# Interface mutations in a minibinder against a Nocardia CopG family protein

The target was a ribbon-helix-helix CopG family protein from Nocardia: MSRIEIEDLPADTAEVLSRRARHAGMPVVDYVRRELTTLTTKRVPIDTVVEFLESERPDYPAPSIDEGAMALIDTYNLPADAWSVLSRRAGATGVSLGDYVRQELITLARRSTIEEEMLEFREMMDRDPNLDIDMSAVEESIRYARGL

The starting binder had 70 residues: SKSEKKYRGVKALLEALIEYLEDPDGSITLAAARDIADIIAGLIEKQKEQGIDVSELEELYNKLMALINN

The predicted pose of the binder on its target:
């Protein structure tokens, strides 16, 4: 396993991602590959900037490819189109590809999974027997809010 | 019309960049933000020279510049 991709992250970020990978029953490399690929399939605000720059300023600088980015490419083996999306987003921000991916992983780790949020609601019900929370409705509401 | 499409494009670009900069998780270099803002300023000026009311775009641009400069 390349230590650059995991050890360059804050310790709490790396621990969260490793825990989620273990819970999902897969190596952390496979988990991160899946999550980064998924991030490239959703439209985000920076994509409007990317599209504009590609349309109006084709000479706008490409992102710098740092040593960290080279290690990430070798380690995760994402589909070429996923790397293309990440590179174009990084280019629009002026951030190196490696730093861009690192920030995306930090953000991913900070965001609670649906499973983690549902556990929090169960704990509230356990503490207050007068709460009658419809867990299916809560999950559906969270999925809707997240575009799932 | 082409003029209306260009106006909407500049507005969408301003709104997207403002949304990105307001996100504490968003990362952008000062140089990139200024480069993109300079491109936008030129586009607004070009539409203003064509007689288009750009007051809304100028308000968004001023908000963008406040975010970049803070």
């Amino acid at each position: 396993m390349s230590r650059i991709e995991i050890e360059d992250l804050p310790a709490d970020t790396a621990e969260v991602l490793s825990r989620r990978a273990r819970h999902a029953g897969m190596p952390v490399v496979d988990y991160v590959r899946r999550e980064l690929t998924t991030l490239t399939t959703k439209r985000v605000p920076i994509d409007t900037v990317v599209e504009f720059l590609e349309s109006e300023r084709p000479d706008y600088p490409a992102p710098s490819i740092d040593e960290g980015a080279m290690a990430l490419i070798d380690t995760y083996n994402l589909p070429a189109d996923a790397w293309s999306v990440l590179s174009r987003r990084a280019g629009a921000t002026g951030v190196s590809l490696g730093d861009y991916v690192r920030q995306e992983l930090i953000t991913l780790a900070r965001r609670s999974t649906i499973e983690e949020e549902m556990l929090e609601f169960r704990e509230m019900m356990d503490r207050d027997p007068n709460l009658d929370i419809d867990m299916s409705a809560v999950e559906e509401s969270i999925r809707y809010a997240r575009g799932l | 019309s082409k003029s209306e499409k260009k106006y909407r494009g500049v507005k969408a670009l301003l709104e997207a960049l403002i949304e990105y900069l307001e996100d504490p998780d968003g990362s952008i270099t000062l140089a990139a933000a200024r480069d993109i803002a300079d491109i936008i300023a030129g586009l607004i000026e070009k539409q203003k020279e064509q007689g288009i009311d750009v007051s809304e775009l100028e308000e968004l641009y001023n908000k963008l510049m406040a975010l970049i400069n803070n």

The site had two parts. The binder's first two helices lay against a largely hydrophobic stretch of the target from Pro45 to Arg57, while the loop between them reached target Thr93, Gly94, Val95 and the helix bearing Arg110. None of these binders was made or assayed, and all structures and outcomes are predictions. Each design was built on, and compared with, the best so far, called the incumbent.

## Leu17→Ile

Leu17, in the binder's first helix, rested against target Val49. Isoleucine was predicted to destabilize the complex greatly. No reliable pose emerged, but branching close to the backbone may have suited the helix or the local packing poorly.

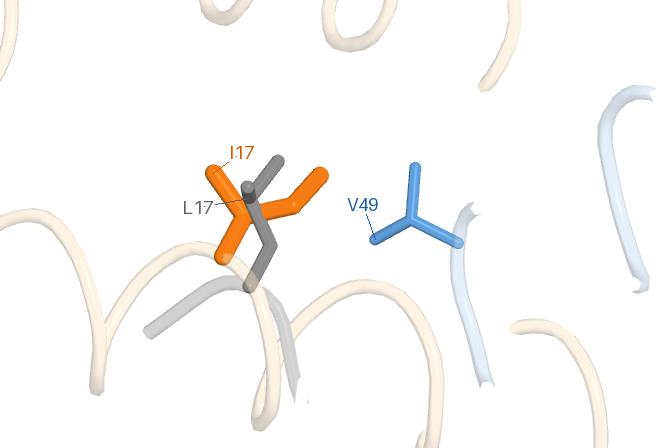
Leu17→Ile beside target Val49, with the old side chain gray, the new one orange and target residues blue. Here and below, any dashes link polar atoms that lie close in one sampled model; the discussion ignores those that don't recur across predictions.

## Asp25→Gln

The binder's loop residue Asp25 touched target Thr107 and formed a salt bridge with Arg110. With glutamine, the design came out behind. Its placement was uncertain, though losing the negative charge opposite an arginine is a plausible cause.

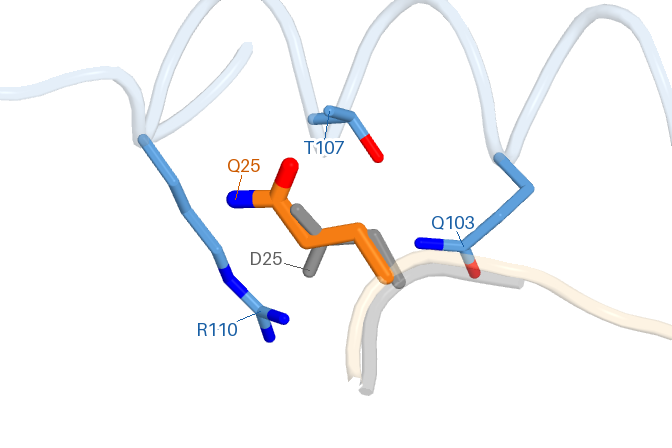
Asp25→Gln with target Gln103, Thr107 and Arg110.

## Ser27→Ile

Ser27, in the same loop, only grazed target Thr93 and Val95. Isoleucine was predicted to stabilize the complex substantially, and this design became the incumbent. The new side chain lay against target Val95, Tyr100 and Gln103, probably burying surface that a small, polar serine left open.

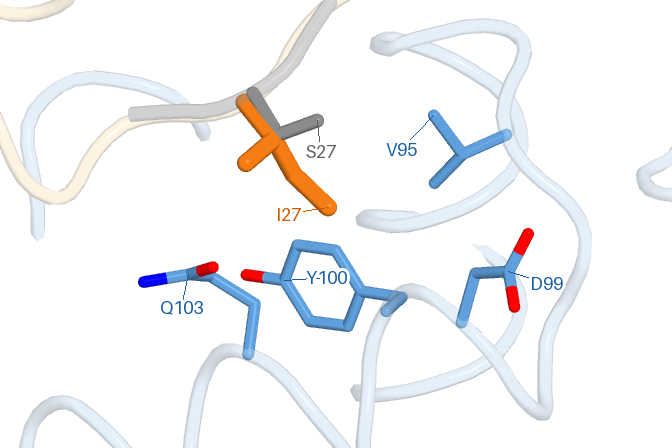
Ser27→Ile among target Val95, Tyr100 and Gln103.

## Leu13→Arg/Ile27→Tyr

Leu13 in the first helix contacted target Val49 and Phe52, while Ile27 met Val95, Tyr100 and Gln103. Replacing both left the design far behind in the prediction. Arg13 kept only Phe52. Tyr27 lost Val95 but hydrogen-bonded to target Glu104 and the Tyr100 backbone. A charge beside hydrophobic residues or an oversized ring in the loop could have been responsible.

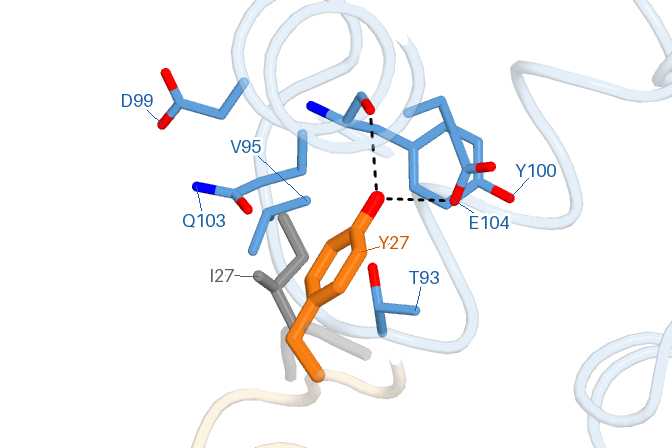
Ile27→Tyr with target Val95, Tyr100, Gln103 and Glu104.

## Tyr20→Phe/Ile27→Leu

Two conservative mutations altered Tyr20, which reached target Ile46 and Thr93 from the first helix, and Ile27, beside target Val95, Tyr100 and Gln103. Together they were predicted to destabilize the complex strongly. Phe20 retained both partners, whereas Leu27 no longer reached Tyr100. Shape at position 27 may therefore matter, although a cost from Phe20 could not be excluded.

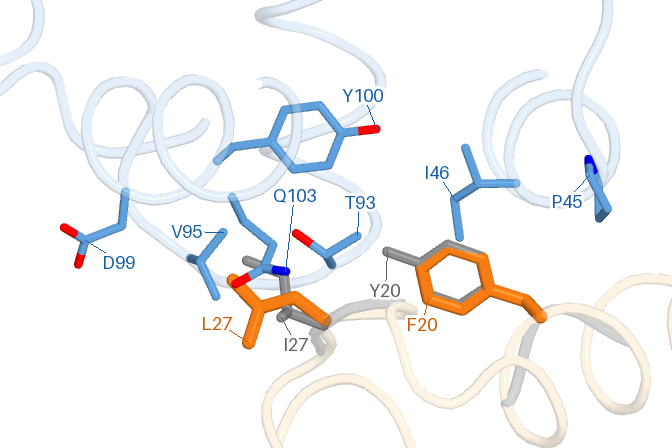
Tyr20→Phe/Ile27→Leu with target Ile46, Thr93, Val95, Tyr100 and Gln103.

## Ile39→Phe

In the binder's second helix, Ile39 sat against target Phe52 and Arg57. Phenylalanine came out ahead and was carried forward. The ring lay along target Glu56 and Arg57, while binder Asp35 gained a salt bridge to Arg57 and Ala16 reached target Pro45. A broad ring probably covered the aliphatic parts of the charged side chains better.

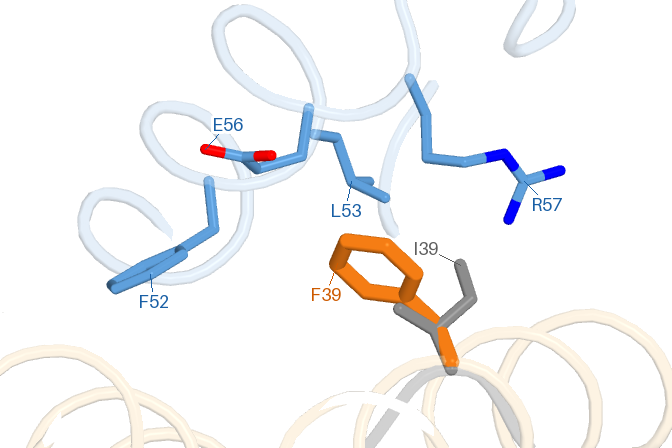
Ile39→Phe beside target Phe52, Leu53, Glu56 and Arg57.

## Glu19→Val/Tyr20→Phe

Late in the first helix, Glu19 touched target Pro45, and Tyr20 touched Ile46 and Thr93. The double mutant fell far behind in the prediction. Its contacts were unchanged and offered no explanation, though valine's low helix propensity or the missing hydroxyl might have contributed.

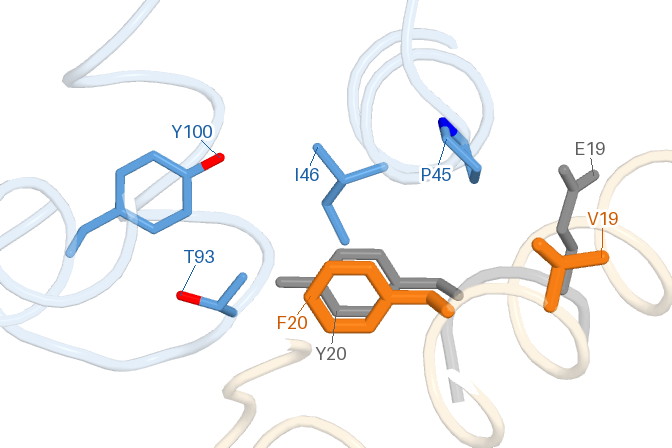
Glu19→Val/Tyr20→Phe with target Pro45, Ile46 and Thr93.

## Ala16→Leu/Phe39→Asn

Ala16 in the first helix faced target Pro45 and Thr48, and Phe39 covered Glu56 and Arg57. A large destabilization was predicted for this pair. Leu16 kept its neighbors and Asn39 met target Phe52 and Arg57, but binder Glu19 lost Pro45, and Asp25 lost target Thr107 and a salt bridge to Arg111. Leucine may have displaced the binder, or asparagine may have buried too little surface.

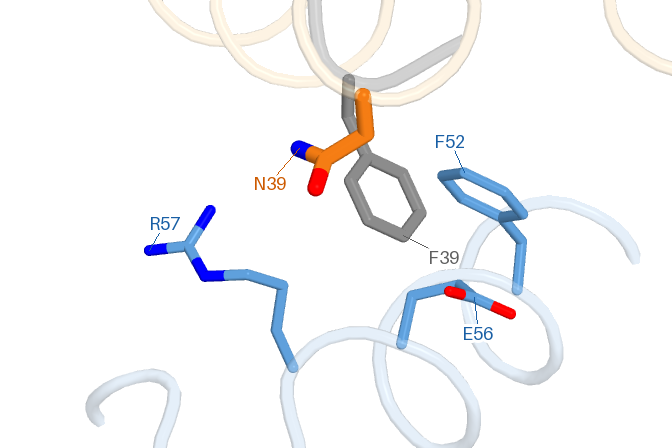
Phe39→Asn beside target Phe52, Glu56 and Arg57.

## Ile28→Arg

The loop residue Ile28 leaned on target Thr93. Arginine came out far behind and found no lasting partner on the target. The backbone hydrogen bond to Thr93 passed from binder Thr29 to Ala31, and Ile27 lost target Val95, suggesting that Ile28 had held the loop in register.

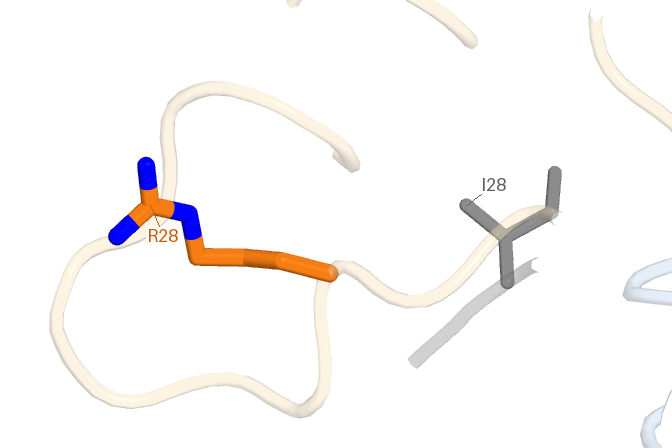
Ile28→Arg, with the old binder superimposed on the new pose and no target residue near enough to draw.

## Ala16→Leu/Ile28→Asn

Binder Ala16 adjoined target Pro45 and Thr48, and Ile28 adjoined Thr93. Mutating both was predicted to destabilize the complex severely, and no dependable structure resulted. Crowding at position 16 and lost hydrophobic packing at 28 were both possible causes.

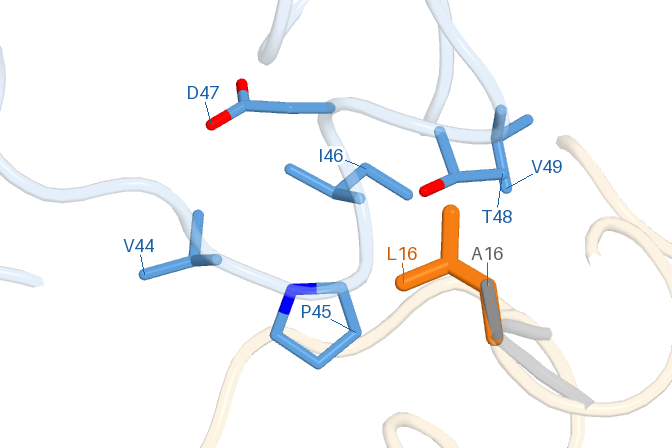
Ala16→Leu, overlaid on the earlier design's pose, near target Pro45, Thr48 and Val49.

## Glu19→Leu

Binder Glu19, next to target Pro45, was changed alone. Leucine came out level with the incumbent and was not kept. It also touched Pro45, so this contact seemed not to depend on charge.

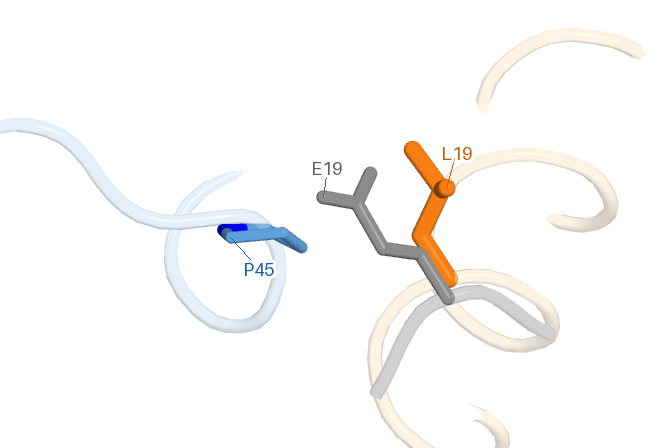
Glu19→Leu beside target Pro45.

## Ile27→Trp/Ile28→Tyr

Aromatic residues replaced both loop isoleucines, which between them contacted target Thr93, Val95, Tyr100 and Gln103. The prediction put this design far behind. The binder could not be placed with confidence, perhaps because the loop had no room for one or both rings.

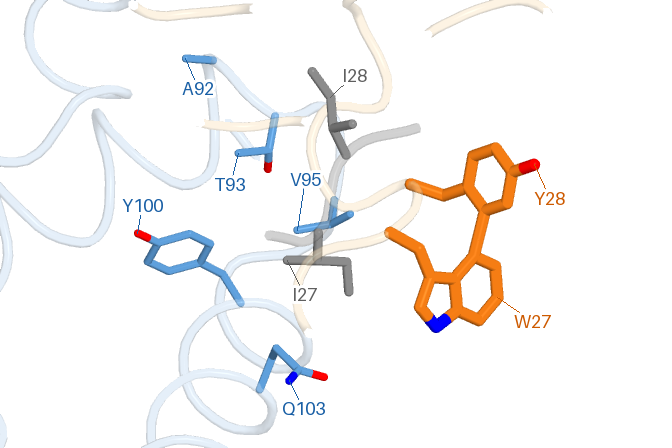
Ile27→Trp/Ile28→Tyr, overlaid on the earlier design's pose, with target Thr93, Val95, Tyr100 and Gln103.

## Thr29→Val

Thr29 in the loop made a backbone-to-backbone hydrogen bond with target Thr93 and touched Gly94 and Val95. Valine left predicted stability about the same, and the incumbent stood. All these contacts survived, consistent with an interaction resting mainly on the backbone.

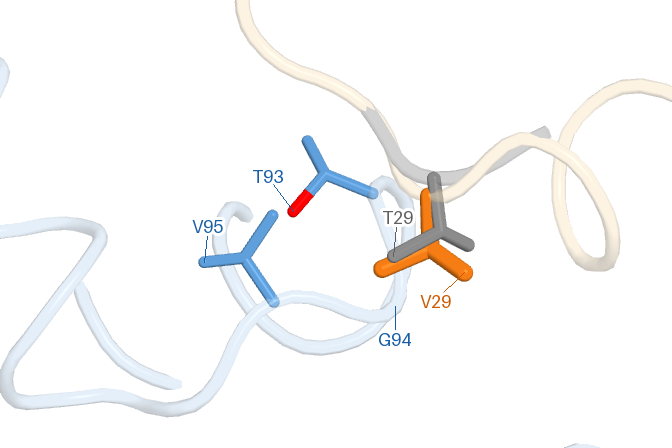
Thr29→Val with target Thr93, Gly94 and Val95.

## Val10→Leu

Val10, in the first helix, had no persistent contact with the target. Leucine came out neither ahead nor behind and was set aside. It merely brushed target Phe52, presumably too lightly to matter.

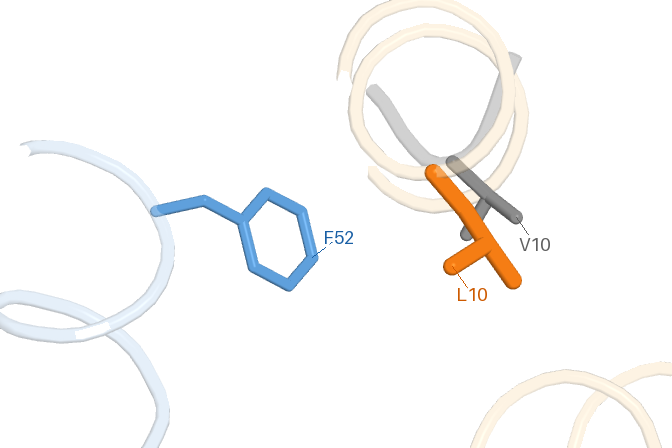
Val10→Leu near target Phe52.

## Leu13→Val

Binder Leu13, against target Val49 and Phe52, was shortened to valine. The prediction was essentially a tie, leaving the incumbent in place. Valine reached both partners, with some contacts shifting elsewhere, so leucine's full length appeared unnecessary.

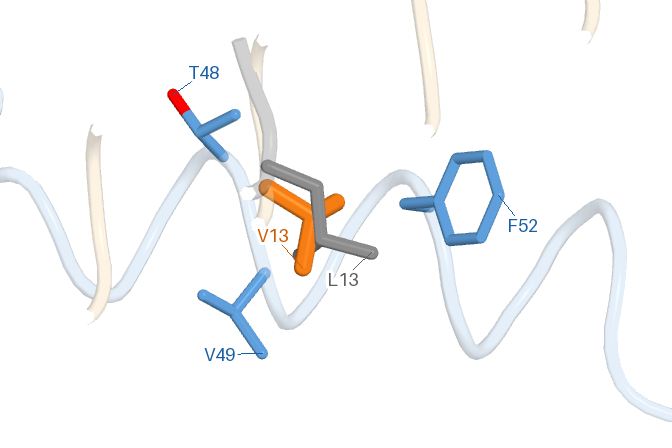
Leu13→Val beside target Thr48, Val49 and Phe52.

## Leu13→Ala/Tyr20→Ile

Two side chains of the first helix were made smaller: Leu13, on target Val49 and Phe52, and Tyr20, on Ile46 and Thr93. The pair was predicted to stabilize the complex, and both mutations were retained. Ala13 kept only Phe52, and Ile20 met target Pro45 and Ile46. Binder Val10, Asp25 and Ile27 gained contacts with target Phe52, Arg111 and Thr93, respectively. Less bulk may have let the binder settle more closely, but neither mutation could be credited alone.

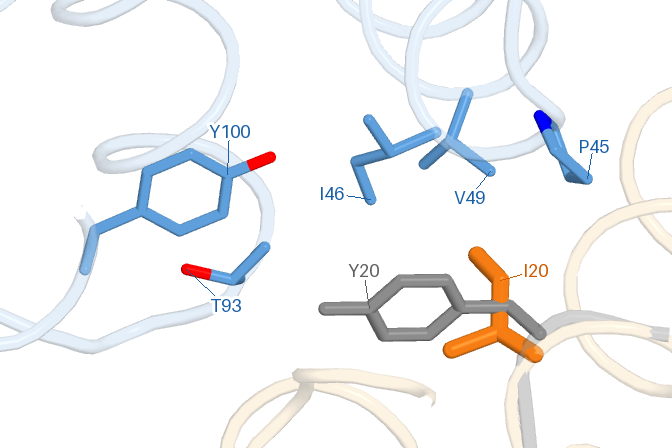
Tyr20→Ile with target Pro45, Ile46, Val49 and Thr93.

## Lys6→Tyr

Early in the first helix, Lys6 just reached target Glu56. Tyrosine made no appreciable difference to the prediction and was not adopted. It contacted Glu56 more fully, but other contacts lapsed, including that of binder Val10 with target Phe52, possibly offsetting the gain.

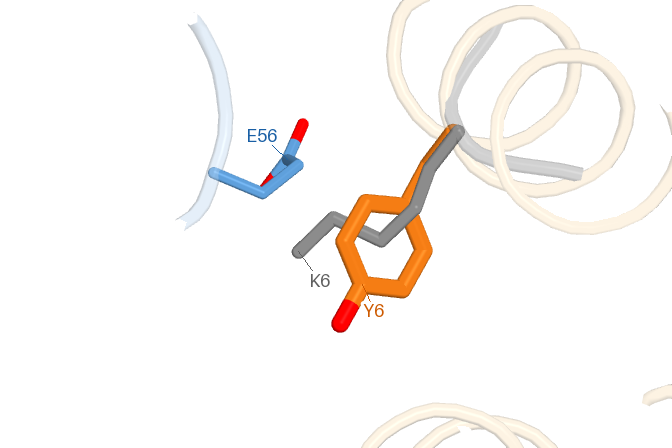
Lys6→Tyr beside target Glu56.

## Thr29→Glu

In the incumbent, Thr29 touched target Gly94 and bonded to the Thr93 backbone through both its own backbone and its side chain. Glutamate came out about even, so threonine stayed. Glu29 kept the backbone bond and Gly94, added target Val95 and lost the side-chain bond, again suggesting that the hydroxyl was dispensable.

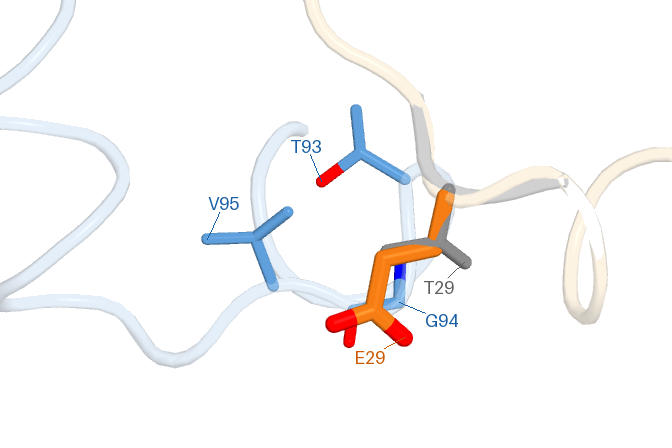
Thr29→Glu with target Thr93, Gly94 and Val95.

## Leu13→Ala/Tyr20→Ile/Ser27→Ile/Ile39→Phe

The best design overall carried these four mutations and came out far ahead of the start in the prediction, with a confidently modelled interface.

Its sequence was: SKSEKKYRGVKAALEALIEILEDPDGIITLAAARDIADFIAGLIEKQKEQGIDVSELEELYNKLMALINN

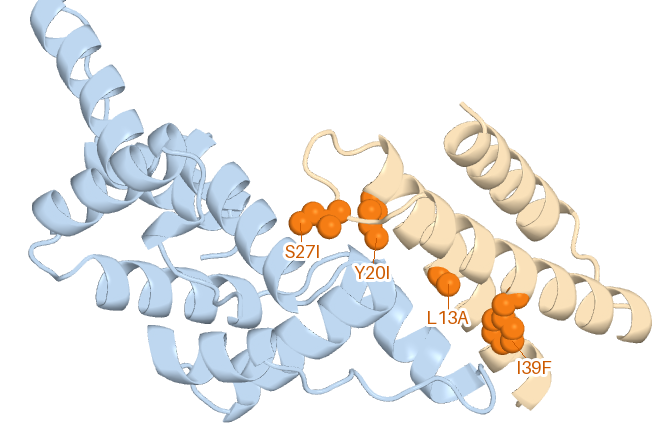
The whole final complex, with the target pale blue, the binder pale orange and side chains that differ from the start as orange spheres.

In the binder's loop, the predictions favored isoleucine at 27 against target Tyr100 and Gln103, the largest gain from a single mutation. They also favored isoleucine at 28 on target Thr93 and aspartate at 25 opposite Arg110 and Arg111. Position 29 accepted different side chains, each preserving the backbone bond to Thr93.

In the binder's helices, they favored leucine at 17 on target Val49, phenylalanine at 39 across Phe52, Glu56, Arg57 and Pro58, and alanine at 13 together with isoleucine at 20. Binder Ile36, Ile40 and Leu43 completed the hydrophobic face over target Phe52 and Leu53 but were never varied. Positions 6, 10 and 19 each tolerated a single mutation without benefit.

The predictions disfavored isoleucine at binder position 17, neutral glutamine at 25 and arginine at 28. On the weaker evidence of paired mutations, they also argued against arginine at 13, added bulk at 16, phenylalanine at 20, asparagine at 28 or 39, leucine at 27, and large aromatic rings at 27 or 28.